# Minibinder design against a bacterial 8-oxo-dGTP diphosphatase

The starting design was a 63-residue minibinder, modelled with its third strand paired against a strand of the target, a bacterial 8-oxo-dGTP diphosphatase. All structures and changes in binding described here were computed, and none was measured.

Target sequence: MTRAVPRTVRVVAALIPRPGPEDGGPRYLVQQRLPGGSRALLWEFPGGKVEAGETDEAALARECREELDVELSVGRRLWEGRHTYPDLTVELVLLAATIVSGEPKPLGAHQLAFHTPTEMQALPFCEADIPLLDDLLAGRLGALD

Starting binder: MSEEFLEALARHLFGEHAKLYEGPSIEFNPETKIYTLRFRNGSIIYMTLENFEALREAIEAEQ

In silico complex, binder last:
């Protein structure tokens, strides 16, 4: 049996509401991962790894500019969690964000979608994101406002 | 696009939940090469030309 020291990566993600009126409940931007890699075709909230020397907020803005071609206004942290895969641990942090310019484009994803949390339950999500989605459905994220 | 195509599209994208995703309008922007699908329930999907065409081919192969 190999005793590996698990790698830990810090990943930021954005809770980005659909612009405009909320008809039928709030919808948030989610993305489907590209085929052919780890967790291929699974859904996740948009974001990416925090690089050395970056704040969470700067990493999120950079990732969303690169992957979505949008400018975000990044707000407060809404949720944090850990998920341990066999070869690494993910520290996932969700931040509130709004699009201040640009229309989302799937530049690093197979597709993008604005869905309600109930609709997201029908999608195969990355394991690290499932506890986040559960808390979003339960209204626990908004309890800190 | 035919009603049959739109039903198959919803099945490919949403599986057993496809009935919730009626009547997409499908727009293509030739400058960005992005398709935007807007469903009556308020869902919006953005996908590249390449991904949409692969999806179309998969649907047509079922016919």
């Amino acid at each position: 049996m190999t005793r590996a020291v698990p790698r830990t990566v810090r990943v930021v993600a954005a809770l980005i509401p659909r612009p405009g009126p909320e008809d039928g409940g709030p919808r948030y931007l989610v993305q489907q991962r590209l085929p052919g890699g780890s967790r291929a075709l699974l859904w996740e909230f948009p974001g990416g790894k925090v690089e050395a020397g970056e704040t969470d907020e700067a990493a999120l803005a950079r990732e969303c500019r690169e992957e979505l071609d949008v400018e975000l206004s990044v707000g407060r942290r809404l949720w944090e969690g850990r998920h341990t895969y066999p070869d690494l641990t993910v520290e996932l942090v969700l931040l509130a964000a709004t699009i201040v310019s640009g229309e989302p484009k799937p530049l690093g994803a197979h597709q993008l979608a604005f869905h309600t949390p109930t609709e997201m339950q029908a999608l195969p999500f990355c394991e690290a994101d499932i506890p986040l989605l559960d808390d979003l459905l339960a209204g626990r994220l908004g309890a800190l406002d | 696009m035919s009603e049959e195509f739109l039903e198959a599209l919803a099945r490919h994208l949403f599986g057993e939940h496809a009935k919730l995703y009626e009547g997409p309008s499908i727009e293509f922007n030739p400058e960005t090469k992005i398709y935007t699908l807007r469903f009556r329930n308020g869902s919006i999907i953005y996908m590249t030309l390449e991904n949409f065409e692969a999806l179309r081919e998969a649907i047509e192969a079922e016919q």

Binder I44 and Y46 formed backbone hydrogen bonds with target F114 and L112. At one end of this pairing, binder N41, G42 and S43 made polar contacts with target R18, R27, H115 and E119. At the other, binder N51 met target H110, while binder T32 and I34 rested on the target loop carrying K105 and P106.

Each round mutated the incumbent, the best design so far, and was judged against it.

## Round 1: F14H+I34F

Binder F14, in the first helix, lay against target H115, and I34, in the second strand, against target P106. The variant scored below the incumbent and could not be placed reliably on the target. Histidine may have offered too little hydrophobic surface, or phenylalanine too much bulk.

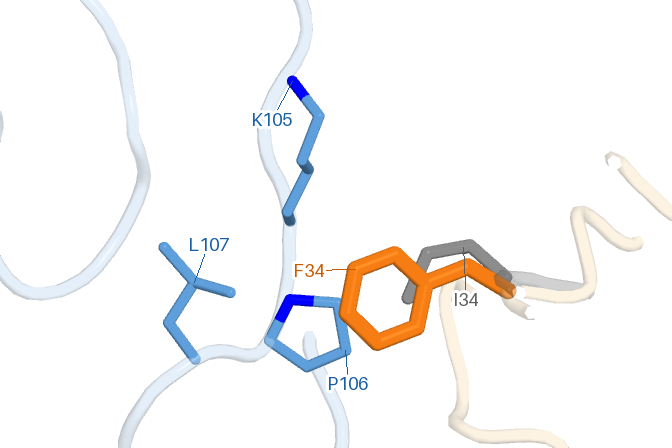
I34F beside target K105, P106 and L107, with the old side chain gray, the new one orange and target residues blue. Here and below, any dashes link polar atoms that lie close in one sampled model; a bond that most other predictions lack is treated as absent in the text.

## Round 2: T32V+I45K

Loop residue T32 touched target K105, and I45, in the pairing strand, leaned on target Q111. Predicted affinity fell sharply, and the binding mode became uncertain. A charged lysine could be costly to bury between the two proteins, although the loss of the threonine hydroxyl may also have mattered.

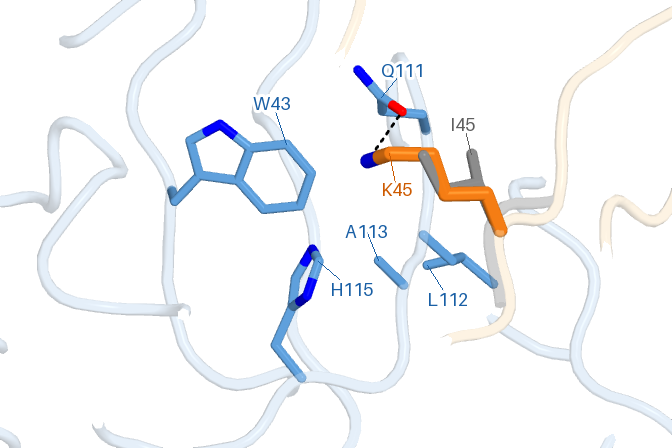
I45K with target W43, Q111, L112, A113 and H115.

## Round 3: H17N+I45V

H17, in a binder loop, sat against target A122, and I45 against target Q111. The pair was predicted to strengthen binding and became the incumbent. N17 only grazed A122, while V45 brushed target Q111, L112 and A113. Valine keeps the beta-branching that suits a strand and may have fitted more easily, but these lighter contacts did not clearly explain the gain.

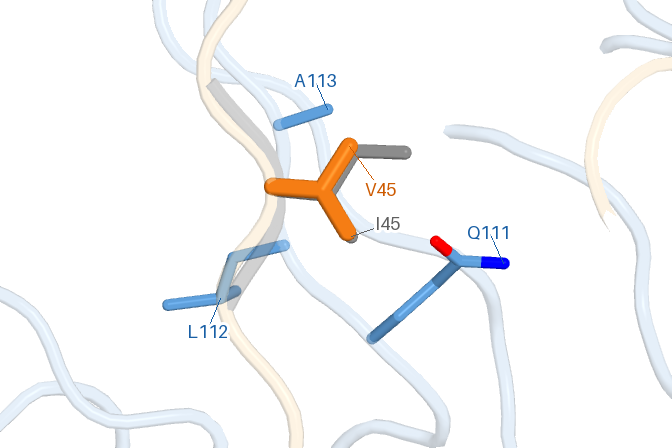
I45V with target Q111, L112 and A113.

## Round 4: R38E+V45L

R38, in the binder's second strand, formed a salt bridge with target E103, and V45 lightly touched target Q111, L112 and A113. This variant scored below the incumbent. E38 found a new partner in target R18, and L45 pressed more firmly on Q111 and A113. A negative charge near E103, or leucine's weaker preference for strands, may have outweighed those contacts.

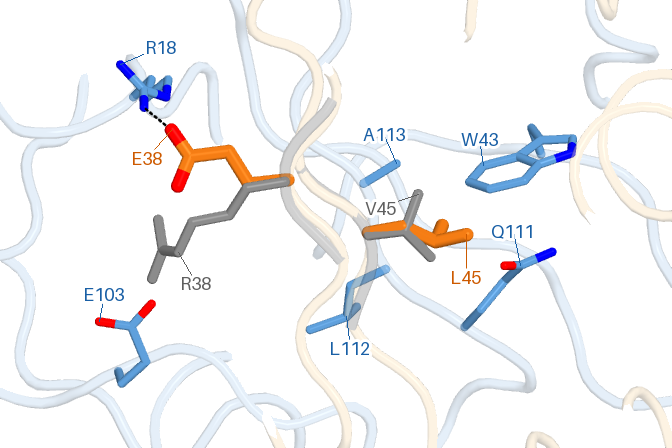
V45L and R38E with target R18, W43, E103, Q111, L112 and A113.

## Round 5: I34V+N41S

I34 rested on target P106. N41, in the loop before the pairing strand, hydrogen-bonded to target E119 and, through its backbone, to target R27. Predicted affinity was essentially unchanged, and the incumbent stayed. V34 contacted both K105 and P106. S41 kept the backbone bond but lost the one to E119, and binder S43 lost its bond to R27. Either those lost bonds were worth little or the valine compensated.

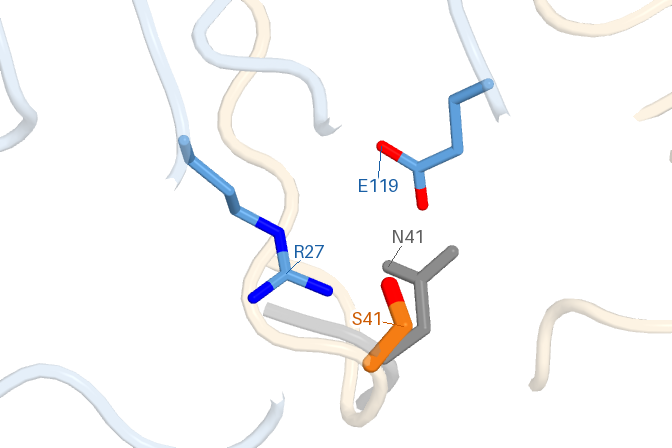
N41S with target R27 and E119.

## Round 6: Y46V+M47I

Besides its backbone pairing, Y46 hydrogen-bonded to target E103 and lay across target P104, L112 and F114. Its strand neighbour M47 skimmed target P106 and Q111. The mutations were predicted to weaken binding greatly, and no dependable complex emerged. Valine may have been too small, or branching at 47 may have disturbed the binder's own packing.

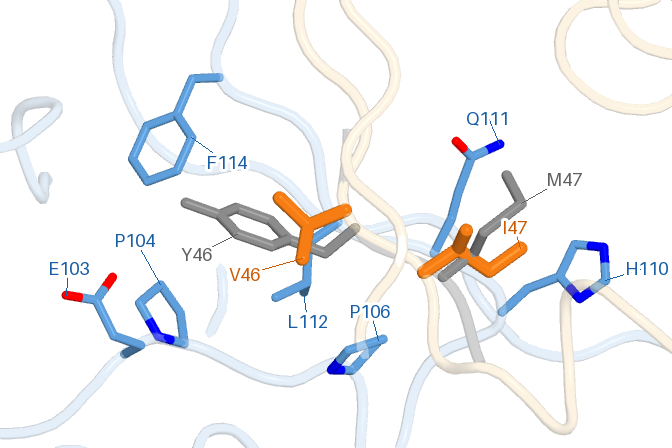
Y46V and M47I with target E103, P104, P106, H110, Q111, L112 and F114.

## Round 7: V45L+M47F

Both residues made only light contact, V45 with target Q111, L112 and A113, and M47 with target P106 and Q111. The variant scored far below the incumbent, with its position on the target unresolved. Leucine at 45 had still allowed a defined complex in round 4, which cast suspicion on the rigid ring replacing the flexible methionine.

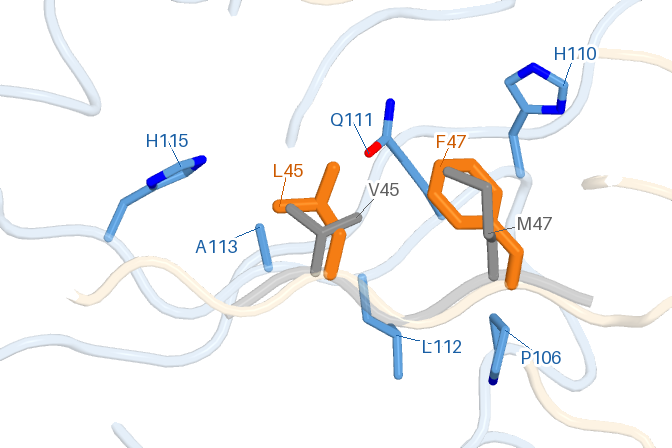
V45L and M47F with target P106, H110, Q111, L112, A113 and H115.

## Round 8: I44R+Y46W

These positions supplied the backbone pairing. The I44 side chain also lay against target R18 and F114, and that of Y46 against target E103, P104, L112 and F114. Predicted affinity dropped steeply, and the binder had no trustworthy placement. Arginine would bring a positive charge close to R18, and tryptophan may have been too wide for the neighbouring site.

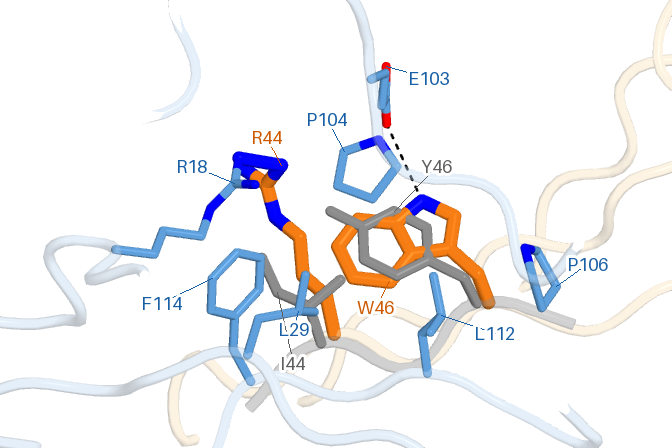
Y46W and I44R with target R18, L29, E103, P104, P106, L112 and F114.

## Round 9: G42Y+I44Y

G42, at the start of the pairing strand, made a backbone hydrogen bond to target R18, and I44 nestled against R18 and target F114. The two tyrosines were predicted to weaken binding severely, leaving the docking uncertain. Glycine permits backbone angles that other residues resist, so the turn may have been strained. The rings may also have crowded R18.

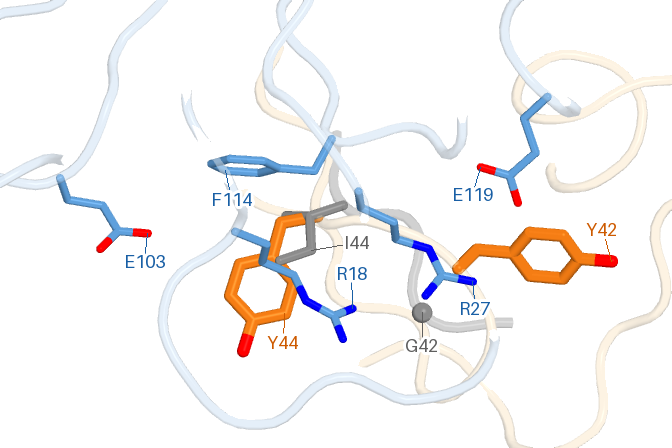
I44Y and G42Y with target R18, R27, E103, F114 and E119.

## Round 10: G42W+V45H

G42 bonded to target R18 through its backbone, while V45 sat lightly over target Q111, L112 and A113. The result scored far below the incumbent and gave no reliable structure of the complex. A second failure with a large ring at 42 fitted a need for glycine, though a polar histidine at 45 could also have been responsible.

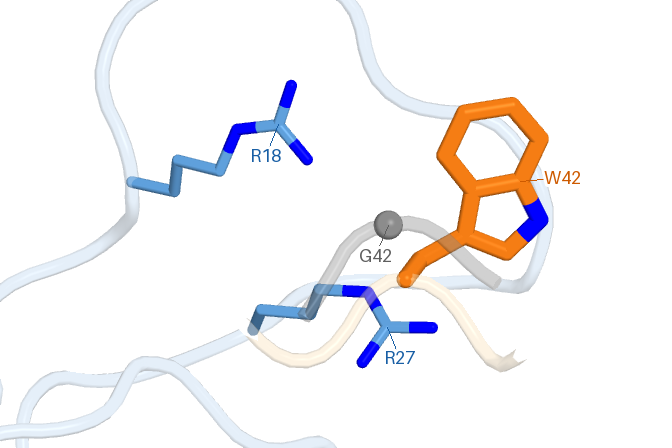
G42W with target R18 and R27.

## Round 11: T48S+N51V

T48, at the end of the pairing strand, grazed target P106. N51, in the second helix, lay against target H110 and hydrogen-bonded to its backbone. Predicted affinity rose substantially, and this design became the incumbent. S48 still grazed P106, and V51 kept the contact with H110 without the hydrogen bond. A nonpolar group against the histidine may have served better than an amide that must shed water to bind, although T48S could have contributed.

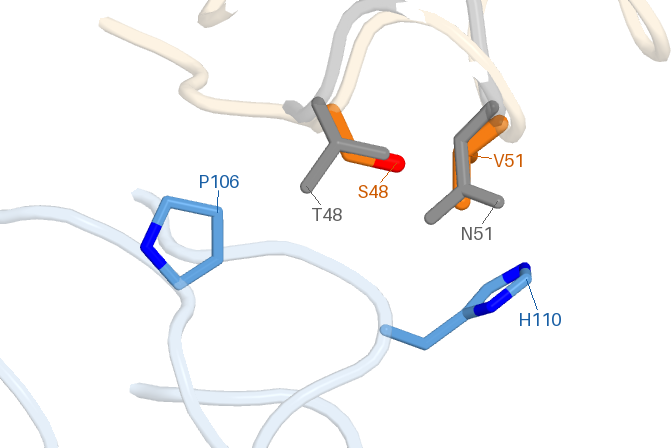
N51V and T48S with target P106 and H110.

## Round 12: V45I+V51N

V45 brushed target Q111, L112 and A113, and V51 rested on target H110. Restoring the starting residues at both positions was predicted to weaken binding considerably. I45 again leaned on Q111, and N51 hydrogen-bonded to both the backbone and the side chain of H110. Because S48 was still present, the serine could not sustain the improvement without the valines. Together with round 11, this suggested that nonpolar contact at 51 was worth more than hydrogen bonding.

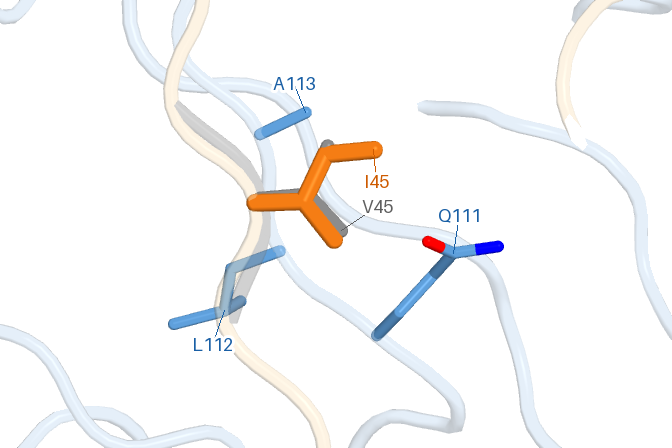
V45I with target Q111, L112 and A113.

## Round 13: E22P+Y46I

E22, in a binder loop, had no consistent contact with the target. Y46 hydrogen-bonded to target E103 and covered target P104, P106, L112 and F114. The variant scored above the incumbent and replaced it. P22 made no steady contact either, I46 kept only the backbone pairing with L112, and the salt bridge from binder R38 to E103 disappeared. The contacts did not account for the gain. Proline may have stiffened the loop, or isoleucine may have stabilized the strand.

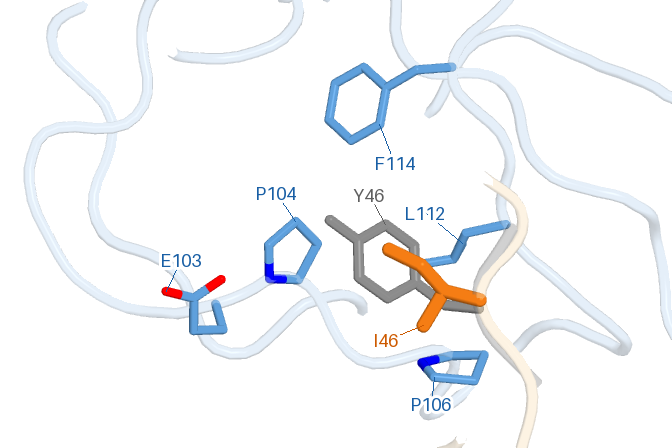
Y46I with target E103, P104, P106, L112 and F114.

## Round 14: N41Q+M47N

N41 bonded to target R27 and E119, and M47 lightly touched target P106, H110 and Q111. Predicted affinity fell a long way, and the arrangement of the complex was left in doubt. Serine had been tolerated at 41, though the longer glutamine might not be. Every variant replacing M47 had fared badly, hinting that methionine mattered more than its faint target contacts implied.

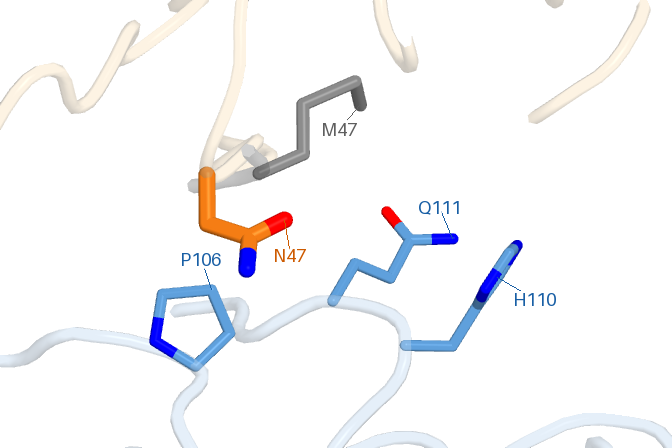
M47N with target P106, H110 and Q111, the variant laid onto the earlier design's pose.

## Round 15: Y21F+S43Y

Loop residue Y21 lay against target H115 and E119. S43, in the pairing strand, hydrogen-bonded to those same residues and to target R27. This pair scored far below the incumbent and could not be docked with confidence. Tyrosine probably overfilled the serine's small polar site, though removing the hydroxyl at 21 may have added to the loss.

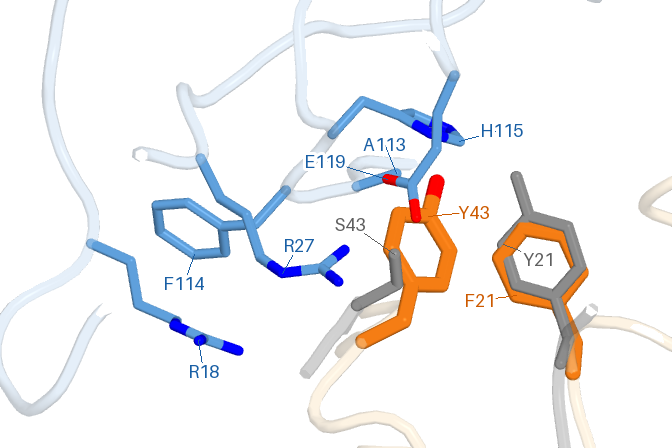
S43Y and Y21F with target R18, R27, A113, F114, H115 and E119.

## Round 16: L13W+I46F

L13, in the first helix, just reached target Q111, and I46 paired with the backbone of target L112. The mutations were predicted to weaken binding markedly. Yet W13 lay against Q111 and hydrogen-bonded to it, and F46 kept the pairing while covering target E103, P104, L112 and F114. Binder R38 regained its salt bridge to E103, binder F14 and Y21 made new contacts with target E119, and Y21 left target H115. The added contacts did not explain the loss, although the tryptophan may have displaced the helix.

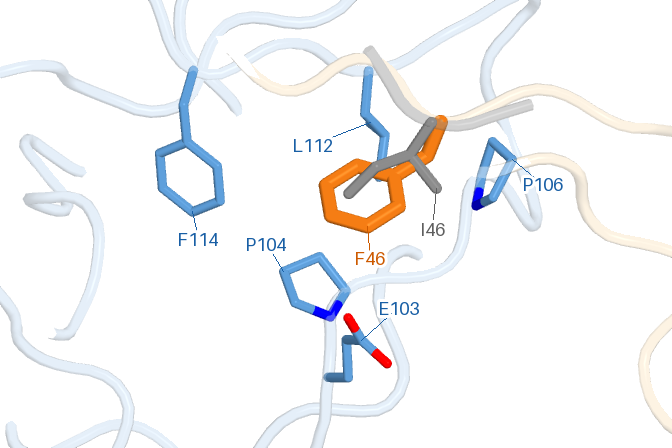
I46F with target E103, P104, P106, L112 and F114.

## Round 17: Y21F+S43I

Y21 rested on target H115 and E119, while S43 bonded to both and to target R27. Predicted affinity fell heavily, with no well-defined binding mode. Isoleucine has no hydroxyl to offer these polar partners and takes more room than serine. Y21F was shared with round 15, however, so it remained a possible cause of both losses.

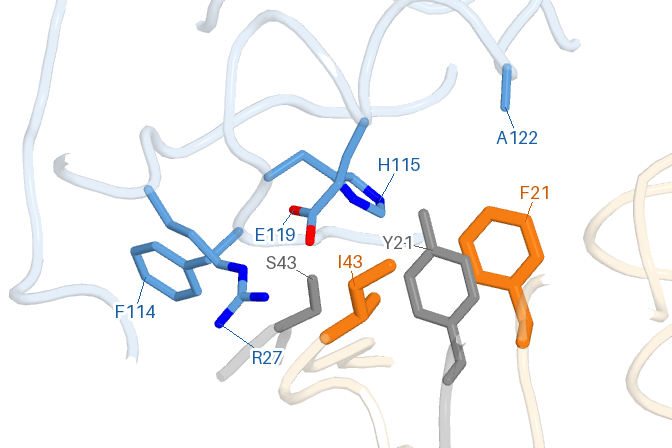
S43I and Y21F with target R27, F114, H115, E119 and A122.

## Round 18: F14L+S43H

F14 lay against target H115, beside the hydrogen bonds from S43 to target R27, H115 and E119. The variant scored far below the incumbent, and its placement was unreliable. Y21 was intact this time and histidine can hydrogen-bond, so excess size at 43 was the simplest explanation common to all the replacements there. Losing the F14 ring may also have hurt.

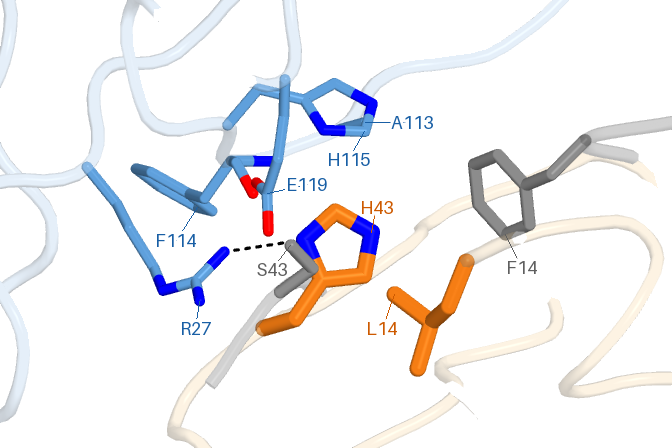
S43H and F14L with target R27, A113, F114, H115 and E119.

## The best design

The round 13 design was the overall best, carrying H17N+E22P+I45V+Y46I+T48S+N51V. It scored far above the starting design, and its interface was predicted with confidence.

Final binder: MSEEFLEALARHLFGENAKLYPGPSIEFNPETKIYTLRFRNGSIVIMSLEVFEALREAIEAEQ

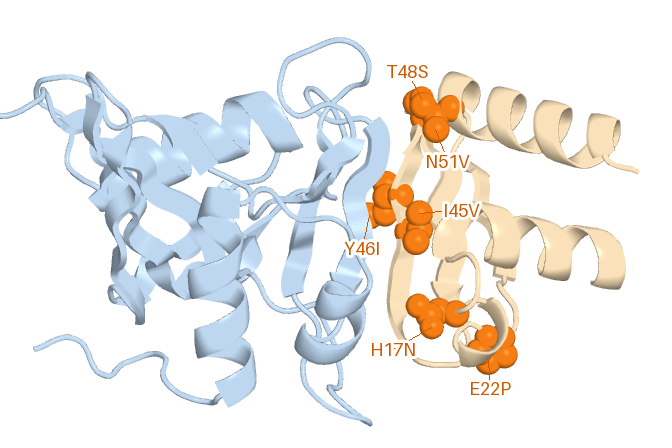
The whole final complex, with the target pale blue, the binder pale orange and side chains that differ from the start as orange spheres.

## What this target wants from a binder

The predictions favored a binder strand paired with target L112 and F114 through the backbones of positions 46 and 44, with compact beta-branched side chains: I44, V45 and I46. At one end they favored G42 by target R18 and a small polar S43 among target R27, H115 and E119. At the other they favored nonpolar V51 against target H110, a feature of the largest predicted gain. Binder F14 and Y21 supplied aromatic contact with H115, while T32 and I34 rested on target K105 and P106. The pair I34V+N41S was tolerated.

The predictions argued against large residues at 42, 43 and 44, lysine or histidine at 45, and replacing M47. Every mutation was tested with a partner, so these preferences remain inferences. Extra hydrogen bonds and broader contact were no guarantee of higher predicted affinity, which repeatedly rose with smaller side chains around a preserved strand pairing.